# A nanobody against a KTSC domain-containing protein

The target is a KTSC domain-containing protein from Sphingobacterium, possibly a single domain of it. The binding site spans strands with exposed nonpolar side chains, acidic loops and a helical edge.

Target sequence: MKTLTFYDIAYEVDERYNDYAVFKLPSSNVDFCGHLPDEDKDTQNFFVQFKNGGTYLYRDIPNETVIEASKAESIGKFIRAEISGKYPSVKLEHKILTEVSVQNGN

Starting nanobody: EVQLVESGGGLVQPGGSLTLSCAASGFTFSSYPMAWYRQAPGKKRELVAYIGFGGFPKYMKSVKGRFTISRDNAKNSVYLQMNSLRAEDTAVYYCAAQNQNRPDWYWGQGTLVTVSS

Predicted structure:
Amino acid sequence: MKTLTFYDIAYEVDERYNDYAVFKLPSSNVDFCGHLPDEDKDTQNFFVQFKNGGTYLYRDIPNETVIEASKAESIGKFIRAEISGKYPSVKLEHKILTEVSVQNGN
Amino acid sequence: EVQLVESGGGLVQPGGSLTLSCAASGFTFSSYPMAWYRQAPGKKRELVAYIGFGGFPKYMKSVKGRFTISRDNAKNSVYLQMNSLRAEDTAVYYCAAQNQNRPDWYWGQGTLVTVSS
């Protein structure tokens, strides 16, 4: 089981996504993004986990677009403008990252 | 602060081999994804190889079978073994690390690989 920490909060990663590079940018509606190269196409798979929505997996994302996403001032606007509707996607039935309950004694 | 220091670049003949190294510091955990990118003159920086949390490597199509990425988590280091080098592999090679808490990737300063007879 793999755990990542963002802003001092620990999250478990779904085992199927252990090799993804995950990042978290400040956003009102996006919780996490992640990406993994697809050797067959010289592109990347890219997921978006929304705070109050589903989790989506996109395919065939150009490498440059993934770099630009990691630098976006608004990741939500970037996804709408540059990813949504432009690439094959699927909505997942599960979250990829889930907050771990942290207890330091009471 | 995060620092990435590449080494091992140089001049090599076609068909030759080189090993690039990247020493990382400022990371407290060894589970971050690491990658090698390259940039030839007049070209965009492109992904060469990637190694994720589970240690499963990914490669761009043109280098698959010739290059091997590996990591040593105890030394916070990533390596790129380059075999069967071709003239088109000539580039500045950059080590890159995923920044978990910032909007950017961390990049090294690069090491030049020149493949020429």

Numbering is sequential along each chain and follows no antibody scheme. All structures and outcomes here are computed predictions, plausible but unverified by experiment.

At the start, the binder's CDR2 lies against target Asp19, Ala21, Leu36, Pro37 and Glu39, while CDR3 reaches target Phe6 and His35. CDR1 and the framework add further contacts. Each step modifies the best design so far, and every change is in the binder.

## The CDR2 turn and CDR3

Phe53→Leu with Gly55→Arg is computed to be unfavorable. Binder Phe53 originally rests against target Lys2 and Asn18, its backbone hydrogen bonding to target Asp19, which Gly55 only grazes. The variant cannot be placed reliably. The turn may need glycine's flexibility, but either change could be responsible.

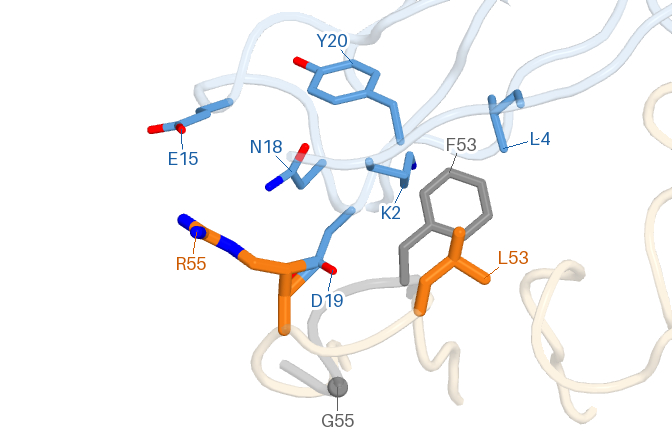
Phe53→Leu and Gly55→Arg near target Lys2, Asn18 and Asp19, with old side chains gray, new ones orange and target residues blue. These views use one predicted model apiece and draw its polar contacts as dashes; a bond that most other predictions lack is treated as absent in the text.

Phe56→Thr with Asp104→Gly is predicted to stabilize the complex, and both are carried forward. Position 56 stays in marginal contact with target Asp19. Where Asp104 skimmed target Ser70 and Lys71, Gly104 forms a backbone-to-backbone hydrogen bond with Ser70. Binder Gln100 gains a similar bond to target Lys24 and binder Pro103 meets target Lys71, although Phe53 leaves target Asn18. Glycine may let CDR3 settle closer, but its effect is not isolated.

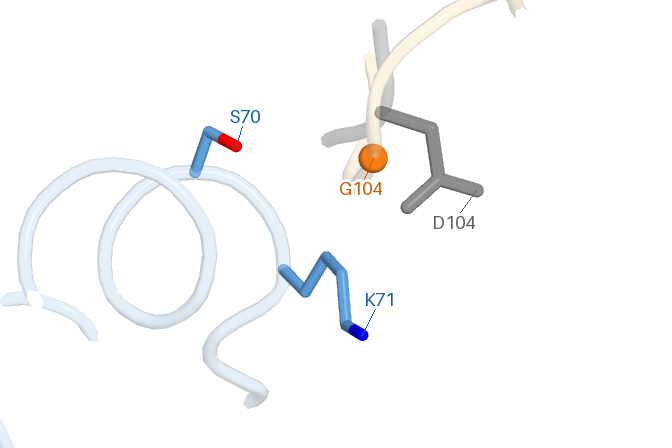
Asp104→Gly beside target Ser70 and Lys71.

## The central strands and their flanks

For Tyr50→Arg, the predicted effect is strongly negative. Binder Tyr50, in CDR2, hydrogen bonds to the backbone of target Asp19 and Ala21 while lying against Ala21, Leu36 and Pro37. A flexible, charged arginine probably suits this nonpolar patch poorly, and no dependable binding mode emerges.

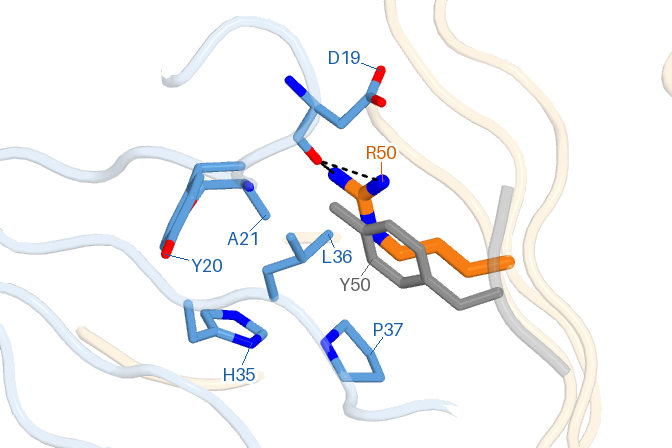
Tyr50→Arg among target Asp19, Ala21, Leu36 and Pro37.

With Pro57→Asn and Asn101→Tyr, the nanobody is predicted to bind more weakly. Position 57 hardly reaches target Glu39 either way. In CDR3, position 101 trades a backbone hydrogen bond to target Tyr7 for packing against Phe6. Binder Tyr59 and Lys61 lose their backbone bonds to target Glu39 and Asp42, which may outweigh gains such as a salt bridge from binder Lys64 to target Asp40.

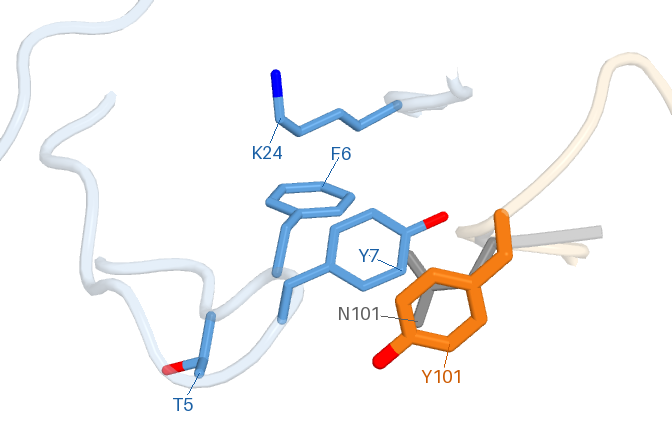
Asn101→Tyr near target Phe6 and Tyr7.

Tyr50→Gly is predicted to destabilize the complex greatly. Glycine has neither the ring that covers target Leu36 and Pro37 nor the hydroxyl that bonds to the target backbone, and the binder's position becomes uncertain. Since no charge is added here, losing tyrosine itself appears costly.

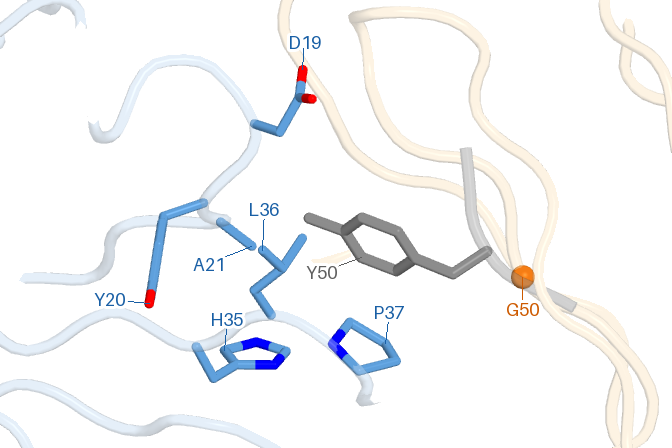
Tyr50→Gly with target Ala21, Leu36 and Pro37.

Together, Gly54→Asp and Lys58→Tyr are computed to be highly unfavorable. Binder Gly54 sits at the edge of target Asp19, and Lys58 stretches along target Leu36, Pro37 and Glu39. Adding an acid and removing a positive charge could both hurt near these acidic loops, but the variant gives no trustworthy structure to check.

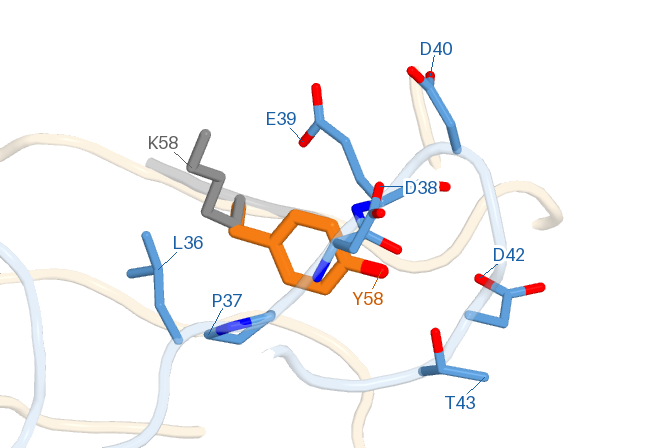
Lys58→Tyr near target Leu36, Pro37 and Glu39, with the variant laid onto the earlier design's pose.

## The target's aromatic patch

Gln98→Ser with Gln100→Pro leaves predicted binding about the same, so neither is kept. Binder Gln98 contacts target Ala21 and Phe23 and hydrogen bonds to His35, whereas the shorter serine bonds to the backbone of target Val22. Pro100 still touches target Phe6, but the backbone bond to Lys24 is gone. New packing, including binder Arg45 against target Ile67, may compensate.

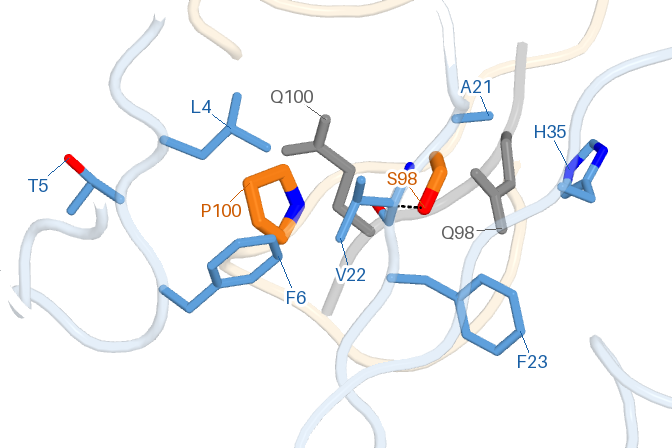
Gln98→Ser and Gln100→Pro near target Phe6, Val22, Phe23 and His35.

The predicted effect of Lys58→Ile with Pro103→Phe is neutral, and the pair is set aside. Isoleucine keeps lysine's packing partners. Pro103 touched target Lys71, while Phe103 settles into a largely nonpolar patch including target Phe23, Leu25, Cys33 and Phe46. Meanwhile, binder Tyr50 loses its packing against target Ala21, and Lys61 lets go of target Asp42. Extra contact in one place may be paid for elsewhere.

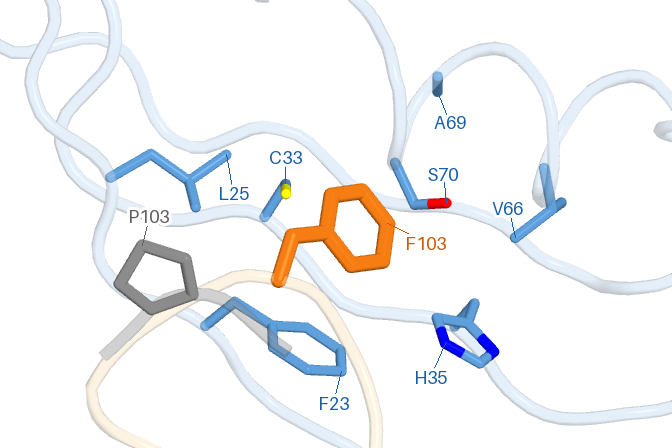
Pro103→Phe among target Phe23, Leu25, Cys33 and His35, with the old binder laid onto the new pose.

## Around target Lys2, Asp19 and Ser70

The design carrying Phe53→His and Pro57→Gln is predicted to bind more weakly. His53 retains contact with target Lys2 and adds Asn18, while position 57 remains peripheral. The cost may lie farther off: binder Tyr50 stops packing against target Ala21, and CDR3 loses its bond to target Lys24 and its contact with Lys71.

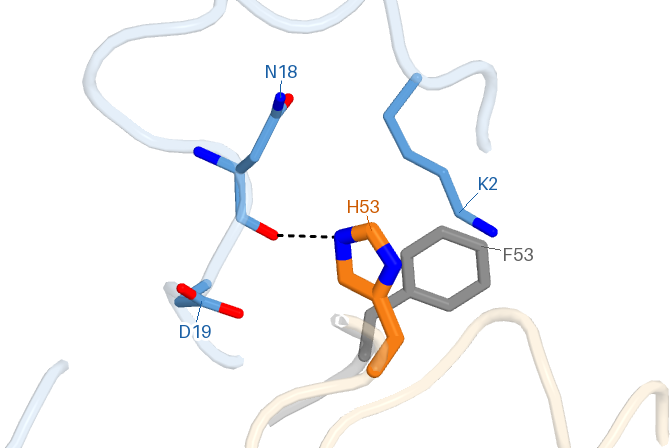
Phe53→His beside target Lys2, Asn18 and Asp19.

Gly52→Ser is computed to be favorable and joins the best design so far. Glycine scarcely met target Asp19, whereas serine rests against it and forms a hydrogen bond. A small hydroxyl donor suits an aspartate at close range, apparently enough to outweigh the lost bond between binder Gln100 and target Lys24.

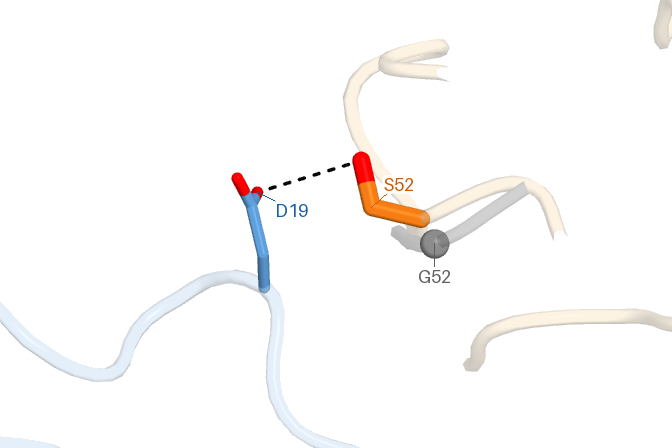
Gly52→Ser next to target Asp19.

Gly104→Ser has essentially no predicted effect, so glycine stays. In the best design so far, Gly104 only brushes target Ser70, and serine restores the bond between their backbones. Binder Gln98 also switches its hydrogen bond from target Val22 to His35. The contacts do not explain why the added bond brings no gain.

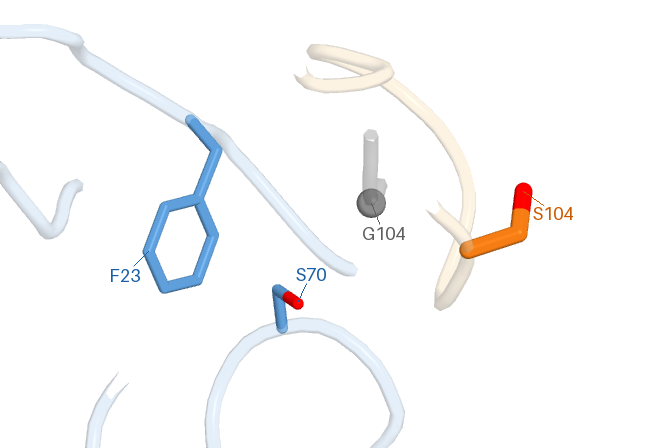
Gly104→Ser with target Phe23 and Ser70.

With Phe53→Thr and Trp105→Val, the nanobody is predicted to bind much more tightly, and both changes are kept. Thr53 replaces ring packing against target Lys2 with a hydrogen bond, plausibly a better match for a charged partner. Val105 gives up tryptophan's contacts with target Ala21 and His35 and just grazes Ser70. Binder Gln98 moves from target Val22 to His35, and Gln100 regains its bond to target Lys24. Less bulk may help CDR3 seat itself, but this step cannot divide the credit.

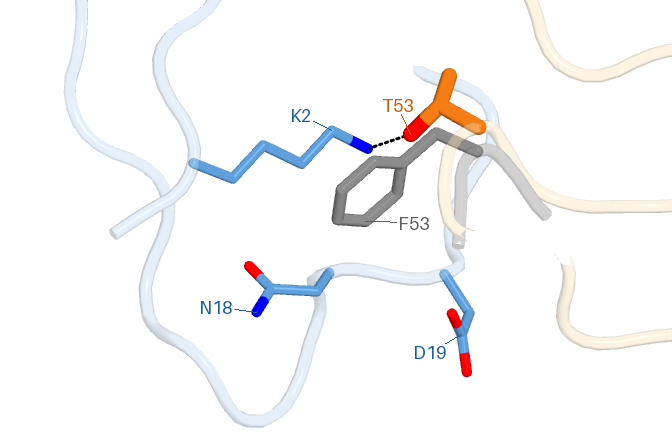
Phe53→Thr near target Lys2, Asn18 and Asp19.

## The rim and the surface around target Ala21

Pro57→Ala is computed to be neutral and is not retained. Both side chains sit almost out of reach of target Glu39, so this position probably contributes little directly.

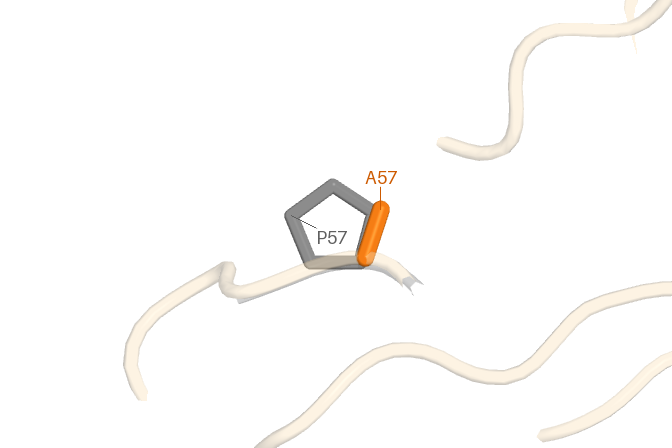
Pro57→Ala, with no target residue close enough to be drawn.

The predicted effect of Pro33→Leu is strongly negative. Binder Pro33, in CDR1, fits against target Ala21, and the leucine variant has no reliable placement. The larger side chain may crowd this spot, or the loop may need proline's rigidity.

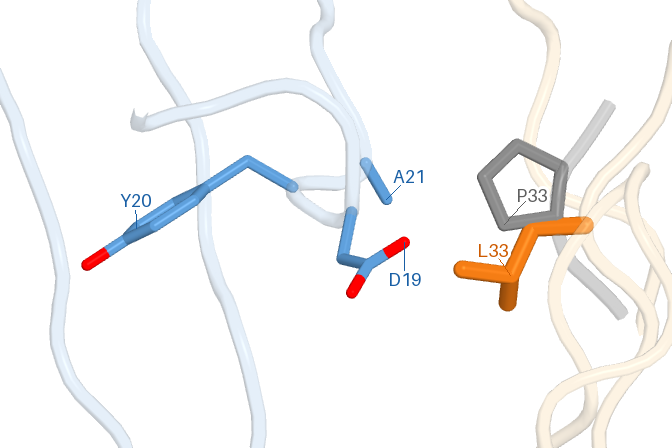
Pro33→Leu beside target Asp19, Tyr20 and Ala21.

Thr53→Gln with Gln100→Trp is predicted to destabilize the complex. Gln53 still hydrogen bonds to target Lys2 and also leans on it. Trp100 loses the backbone bond to target Lys24 and makes only glancing contact with it and with Phe6, Val22 and Phe23. A large ring with little packing is a plausible cause, though neither change is tested alone.

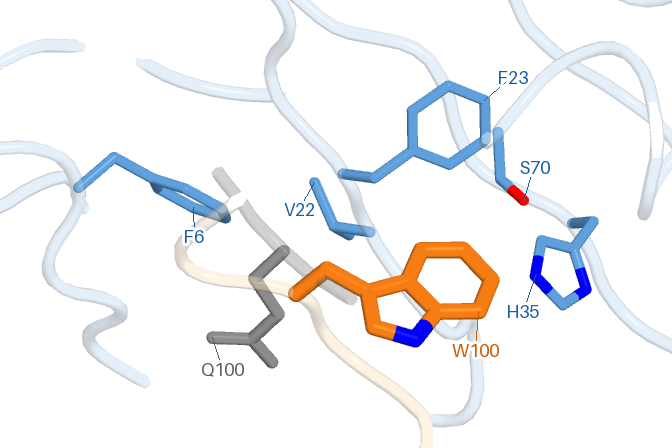
Gln100→Trp near target Phe6, Val22 and Phe23.

Combining Tyr50→Leu and Tyr59→Asn is computed to be very unfavorable. Leucine is nonpolar but cannot reproduce tyrosine's hydrogen bonds to target Asp19 and Ala21. Binder Tyr59 bonds to target Glu39 through its backbone, which asparagine could in principle preserve. The variant's geometry is uncertain, but earlier steps point to position 50.

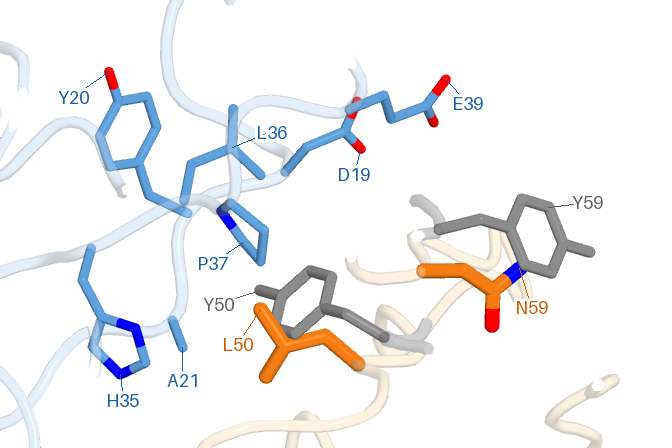
Tyr50→Leu and Tyr59→Asn with target Asp19, Ala21, Pro37 and Glu39.

With Tyr50→Ala, the nanobody is predicted to bind far more weakly. No convincing arrangement is found, presumably because a methyl group can neither cover target Leu36 and Pro37 nor hydrogen bond to the target backbone.

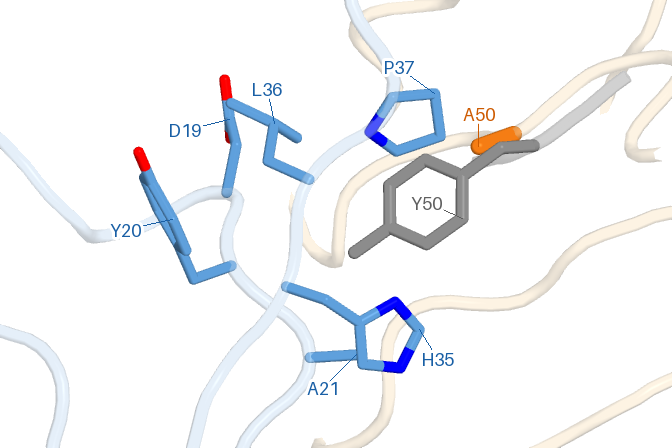
Tyr50→Ala among target Asp19, Ala21, Leu36 and Pro37.

## The whole interface

The best design overall carries Gly52→Ser, Phe53→Thr, Phe56→Thr, Asp104→Gly and Trp105→Val. Its interface is modelled with confidence, and it is predicted to bind much more tightly than the start.

Final sequence: EVQLVESGGGLVQPGGSLTLSCAASGFTFSSYPMAWYRQAPGKKRELVAYISTGGTPKYMKSVKGRFTISRDNAKNSVYLQMNSLRAEDTAVYYCAAQNQNRPGVYWGQGTLVTVSS

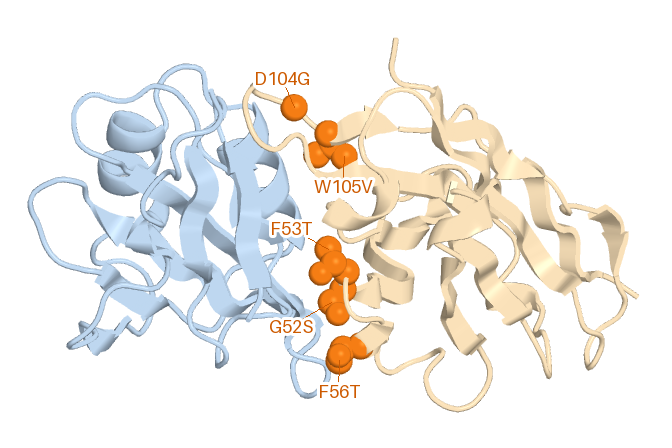
The whole final complex, with the target pale blue, the binder pale orange and side chains that differ from the start as orange spheres.

The predictions favor a binder anchored by Tyr50, whose ring and hydroxyl address both the nonpolar patch and the backbone around target Ala21, with compact Pro33 alongside. In the CDR2 turn they favor small hydroxyl side chains: in the final design, Ser52 and Thr56 hydrogen bond to target Asp19, and Thr53 to target Lys2. Only Ser52 is shown to help on its own. Binder Lys58, Tyr59, Lys61 and Lys64 engage the target from Leu36 to Asp42, although the neutral variant containing Ile58 suggests that packing can suffice at that position.

In CDR3, the favored design pairs small Gly104 and Val105 with backbone bonds to target Tyr7, Lys24 and Ser70, and a bond from Gln98 to target His35. The predictions argue against replacing binder Tyr50 or putting leucine at position 33. More tentatively, since the evidence comes from paired changes, they disfavor charged residues in place of Gly54 or Gly55 and show no benefit from new aromatic rings in CDR3.